Designing a nanobody against a bacterial HNH endonuclease

The surface this nanobody covers on a bacterial HNH endonuclease is mostly helical. It offers aromatic and aliphatic side chains from near the N-terminus and the middle of the chain, along with charged residues in nearby loops.

The target sequence, which may be one domain of the enzyme: MAAWLYDKYPYIKSYLDKPKSLEELQRNVGKLEKGYEVHHIVEQTSAERDGYSREDIDAPDNLVRIPTLKHWEITGWYMAPRKDYSGLSPREYLRGKSWDVRRKVGLDALRKFEVLKP

The starting nanobody: QVQLQESGGGSVQAGGSLTLSCAASGYTYRARFMGWFRQAPGKENEGVAAIFIRAGTITYADSVKGRFTISRDNAKDTVYLRMNSLKPEDTAIYYCASVWVDVVTGEKSFYWGQGTQVTVSS

Numbering runs sequentially along each chain, with no antibody scheme. All structures and binding changes here are a computer model's predictions, and none is measured. Each mutant carries swaps in the binder and is compared with the incumbent, the best design so far.

The first mutant pairs Arg54Gln with Ala55Gln in CDR2, and it ranks worse. Arg54 forms a salt bridge with the target's Glu114 and a hydrogen bond to its Lys112 backbone; neutral glutamine keeps neither. Gln55 retains alanine's contacts with target Arg82 and Phe113. The binder's Arg32 picks up Glu114, apparently without making up the loss.

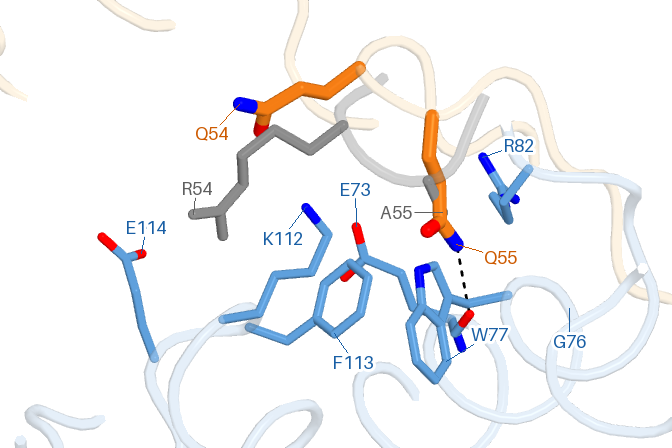
Arg54Gln and Ala55Gln near target Arg82, Lys112, Phe113 and Glu114, with old side chains gray, new ones orange and target residues blue. Only one of the repeated predictions is pictured each time, with dashes for its possible hydrogen bonds; the text goes by what most predictions agree on, which may be fewer bonds.

Phe52Gly with Arg54Tyr ranks far lower. In the incumbent, Phe52 of CDR2 rests against the target's Leu69, Trp72 and Glu73. Glycine removes that ring while tyrosine removes the charge facing Glu114. The model cannot place this mutant reliably, so its contacts are unknown.

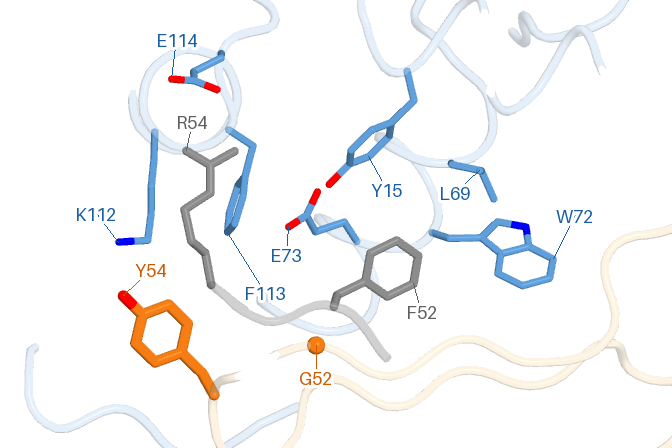
Phe52Gly and Arg54Tyr, laid onto the earlier pose, near target Leu69, Trp72, Glu73 and Glu114.

With Thr57Val in CDR2 and Phe110Trp in CDR3, predicted affinity increases. Valine sits against the target's Gly76 as threonine does, with a methyl replacing the hydroxyl. Tryptophan meets the same target residues as phenylalanine, Tyr6, Ile12 and Leu16, with a broader ring. Either could improve nonpolar packing, and the binder's Phe52 now also reaches target Tyr15. This mutant becomes the incumbent.

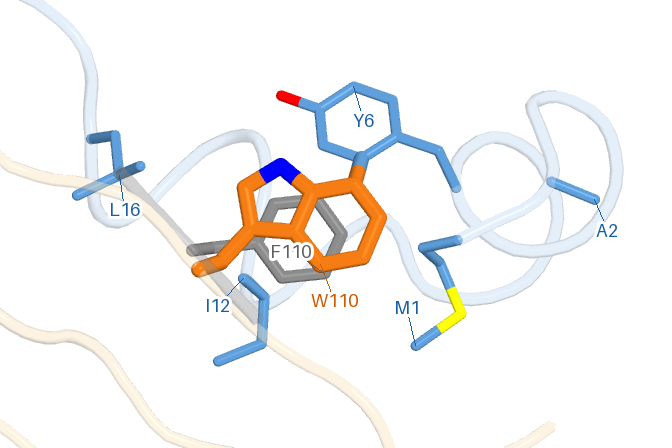
Phe110Trp beside target Tyr6, Ile12 and Leu16.

Val57Phe plus Ser109Ala ranks much worse. Position 109 in CDR3 has no lasting target contact either way. Phe57 reaches the target's Trp72 as well as Gly76, but the binder shifts: its Phe33 loses target Ile12, and its Phe37 loses target Tyr11 and Leu69. The ring may be too bulky for a spot so near the helix backbone.

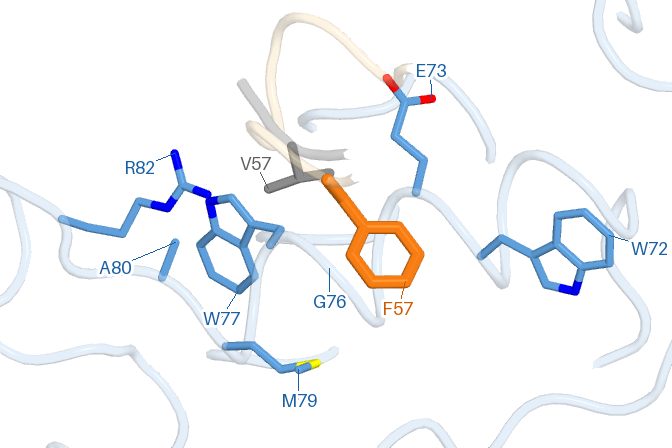
Val57Phe beside target Trp72, Gly76 and Trp77.

Combining Phe52Leu and Thr59Val sharply decreases predicted affinity. Both CDR2 positions touch the target's Trp72 in the incumbent, and no dependable pose emerges for the mutant. Leucine is still hydrophobic but lacks a flat aromatic face, which may matter here, though the loss of threonine's hydroxyl could also contribute.

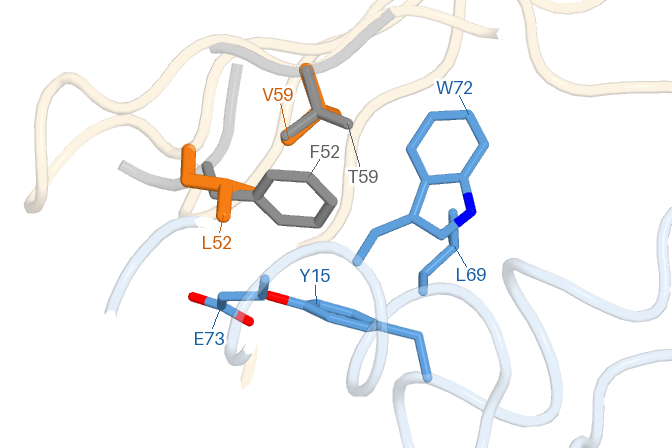
Phe52Leu and Thr59Val, laid onto the earlier pose, near target Tyr15, Leu69, Trp72 and Glu73.

The CDR3 swaps Ala97Leu and Tyr111Asn rank lower together. Leu97 touches the target's Ile12 as alanine does, and neither residue at 111 holds a contact. However, the binder's Phe33 and Phe37 both lose Ile12, and its Glu44 loses a salt bridge to target Lys34. Despite new contacts with target Trp4 and Lys8, leucine may be crowding its neighbours off Ile12.

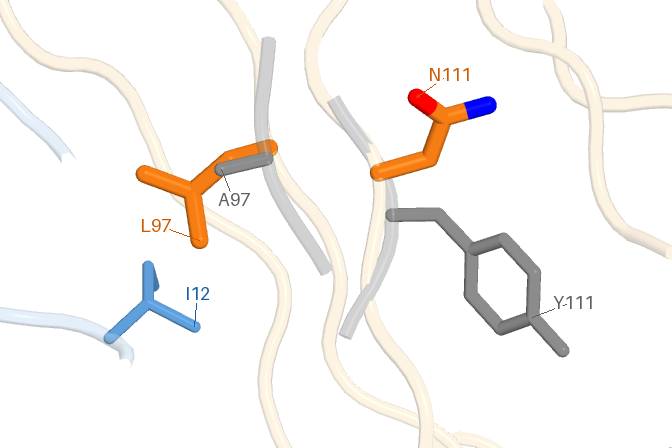
Ala97Leu and Tyr111Asn, with target Ile12.

Arg32His alongside Phe52Lys ranks far worse and leaves the binding pose uncertain. Arg32, in CDR1, only grazes the target's Tyr15 and Glu114 in this incumbent. The likelier culprit is Lys52, which replaces a well-packed ring with a flexible, charged chain at a largely nonpolar patch.

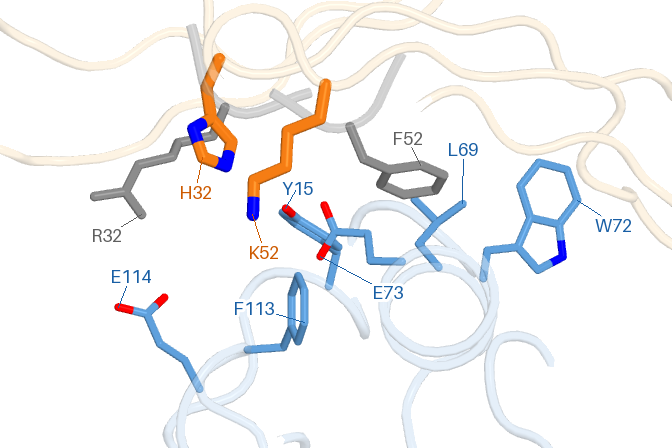
Arg32His and Phe52Lys near target Tyr15, Leu69, Trp72 and Glu114.

When Phe52Leu is paired with Arg54Thr, predicted affinity decreases steeply, again without a trustworthy pose. Threonine is short and neutral, so it cannot reproduce arginine's salt bridge to the target's Glu114. Leu52 has now fared badly with two different partners, which suggests the missing ring is part of the problem.

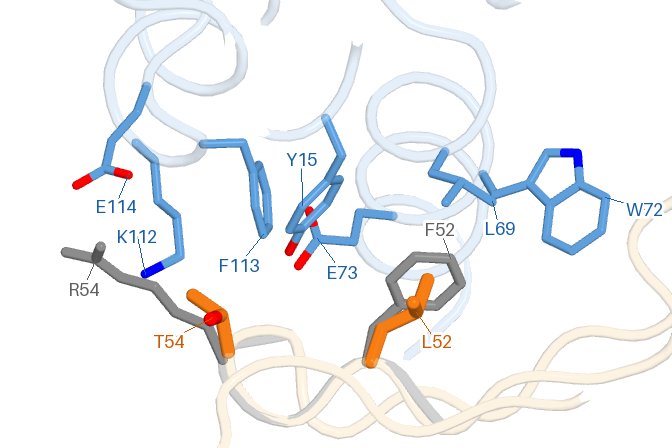
Phe52Leu and Arg54Thr near target Leu69, Trp72, Phe113 and Glu114.

Arg30Asp with Ser109Asn ranks higher and takes over as the incumbent. Position 30 in CDR1 makes no stable contact before or after, and Asn109 just brushes the target's Leu16. The binder's Trp110 gains a hydrogen bond to the target's Ile12 backbone and reaches its Tyr15 and Leu69, while binder residues 33, 37 and 50 lose some packing. Any benefit appears indirect.

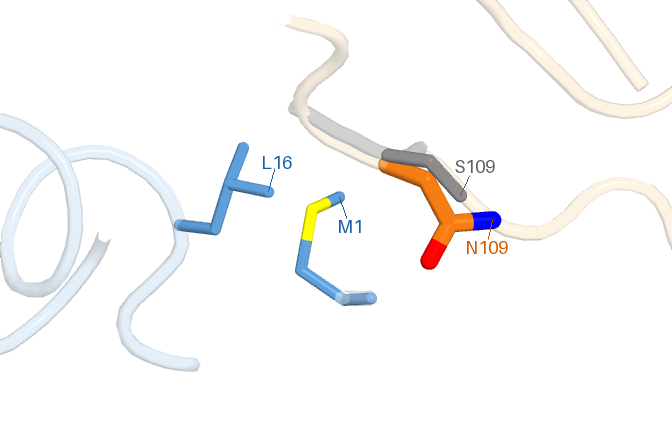
Ser109Asn near target Met1 and Leu16.

Adding Gly56Asp and Asn109Tyr ranks better still, and both swaps are kept. Asp56 in CDR2 lies at the edge of contact with the target's Arg82, where a negative charge could help. Tyr109 has no persistent partner. Trp110 gives up its recent gains, while the binder's Phe33 and Ala97 settle against target Ile12 and its Ala50 returns to target Trp72. These contacts do not clearly explain the improvement.

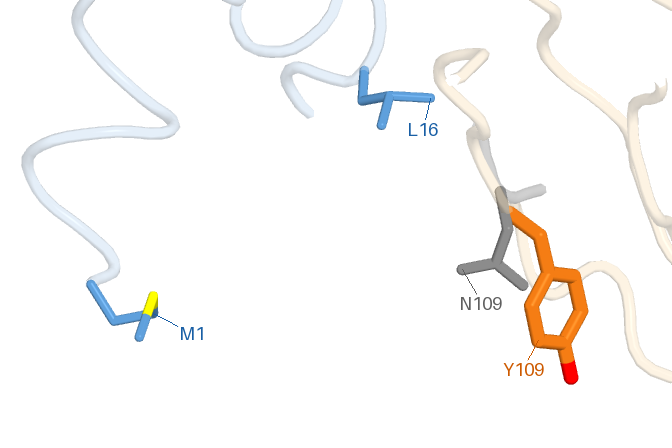
Asn109Tyr near target Met1 and Leu16.

Arg54Tyr together with Ala55Trp ranks much lower. Tyr54 loses both the salt bridge to the target's Glu114 and the hydrogen bond to its Lys112 backbone. Trp55 keeps target Arg82 and Phe113, and trades Glu73 for Lys112. The added aromatic surface seems a poor substitute for arginine's polar contacts.

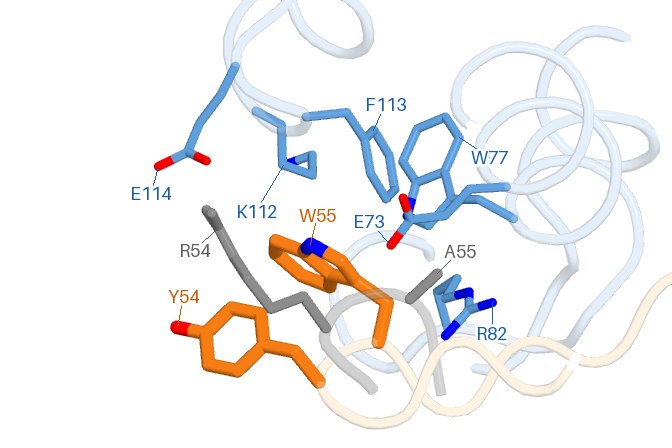
Arg54Tyr and Ala55Trp near target Arg82, Lys112, Phe113 and Glu114.

For Phe33Met and Val99Tyr, predicted affinity decreases greatly, and the model finds no convincing placement. In the incumbent, Phe33 of CDR1 spans the target's Ile12, Tyr15 and Leu69, while Val99 of CDR3 lies against its Tyr15 and Leu16. Losing one rigid ring and squeezing in another nearby could each disrupt this hydrophobic cluster.

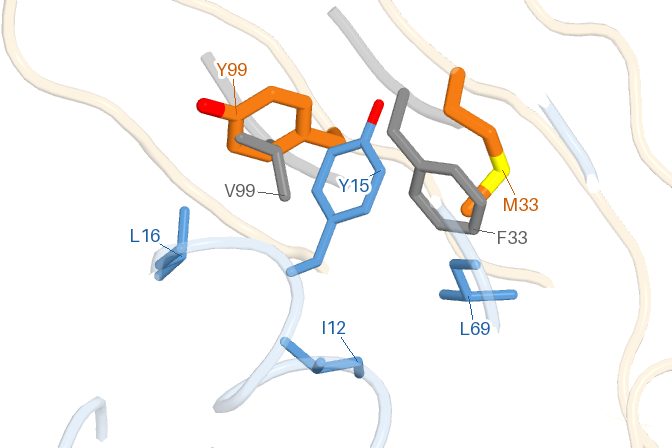
Phe33Met and Val99Tyr near target Ile12, Tyr15, Leu16 and Leu69.

A mutant carrying Arg32Asn and Phe52Arg ranks far worse, with no reliable pose. Arg32 forms a salt bridge to the target's Glu114 in the current incumbent, which neutral asparagine cannot do. Arginine at 52, like lysine, brings a charge to the patch around target Leu69 and Trp72, where it is probably unwelcome.

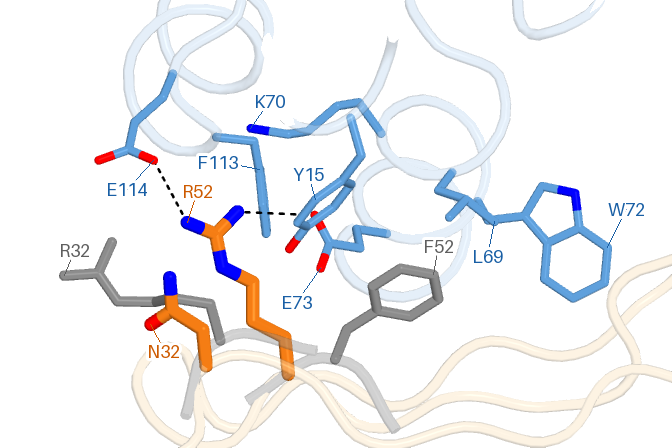
Arg32Asn and Phe52Arg near target Leu69, Lys70, Trp72 and Glu114.

Val57Ser with Trp110Phe ranks worse. Serine still touches the target's Gly76 but offers less nonpolar surface. Phe110 keeps target Ile12 while exchanging Tyr9 and Leu16 for Met1 and Tyr6, and the binder's Ala97 loses Ile12. This roughly reverses the earlier gain at these two positions, again without separating their effects.

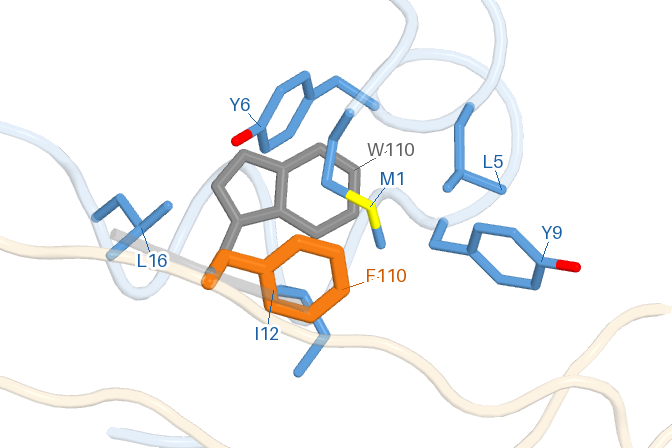
Trp110Phe near target Met1, Tyr6, Tyr9, Ile12 and Leu16.

Arg32Leu and Ala97Arg bring a large decrease in predicted affinity. Leu32 gives up the salt bridge to the target's Glu114 and only skims its Tyr15. Arg97 touches target Ile12 and adds a hydrogen bond to Tyr9, but the binder's framework Trp112 slips off Ile12. As with leucine at 97, a larger residue may displace its neighbours.

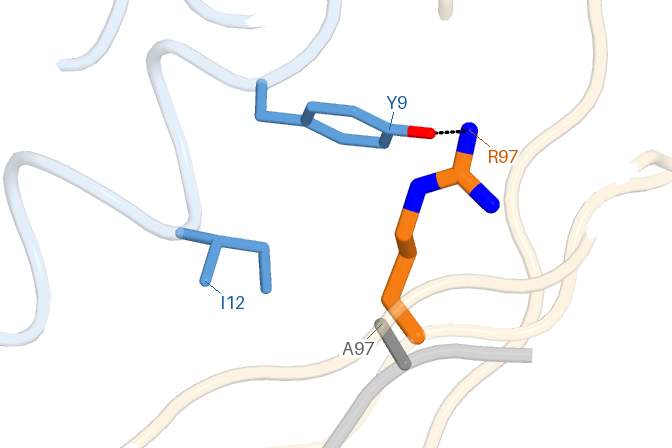
Ala97Arg beside target Tyr9 and Ile12.

Arg32Tyr with Trp110Tyr ranks lower. Tyr32 makes only glancing contact with the target's Tyr15 and Glu114, so the salt bridge is gone. Tyr110 holds target Ile12 and Leu16 but meets Tyr6 instead of Tyr9. Both the lost charge and the smaller ring are plausible costs.

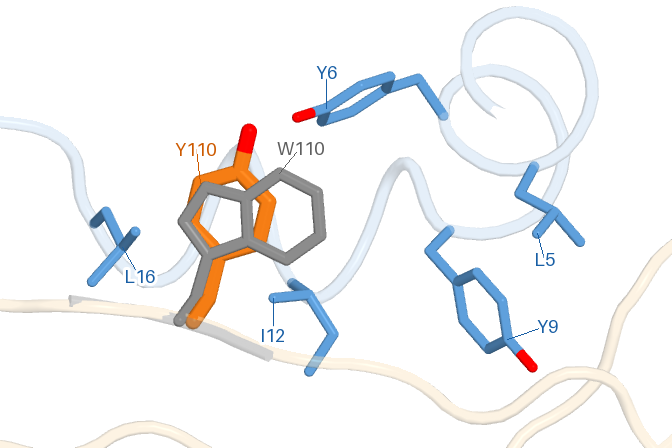
Trp110Tyr near target Tyr6, Tyr9, Ile12 and Leu16.

The best design overall carries Arg30Asp, Gly56Asp, Thr57Val, Ser109Tyr and Phe110Trp. It ranks far better than the start, and its interface is predicted with confidence.

Its sequence: QVQLQESGGGSVQAGGSLTLSCAASGYTYDARFMGWFRQAPGKENEGVAAIFIRADVITYADSVKGRFTISRDNAKDTVYLRMNSLKPEDTAIYYCASVWVDVVTGEKYWYWGQGTQVTVSS

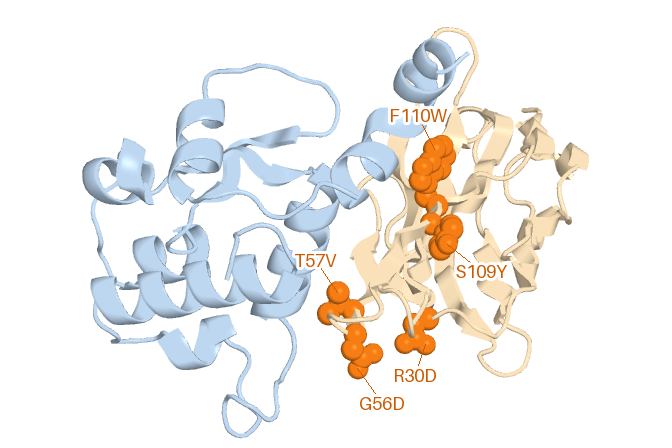
The final complex, with the target pale blue, the binder pale orange and side chains that differ from the start as orange spheres.

Because the swaps come in pairs, the lessons for single positions are inferences. Above all, the predictions favor aromatic packing on the target's helices. The binder's Phe52 covers target Tyr15, Leu69, Trp72 and Glu73, and every mutant replacing it ranks far worse. Binder Phe33, Phe37, Trp110 and Trp112 gather around target Ile12, with Val99 against target Tyr15 and Leu16. Tryptophan appears preferable to smaller rings at 110.

Between those rings, the predictions favor compact binder residues: alanine at 97 against target Ile12, and valine at 57 against target Gly76. They also favor positive charge from binder Arg32, Arg54 and Lys108 around target Glu114, while binder Glu44 pairs with target Lys34. Asp30, Asp56 and Tyr109 come with better rankings but little direct contact. The changes to avoid are removing the ring at 52, adding bulk at 57 or 97, and giving up the arginines that face Glu114.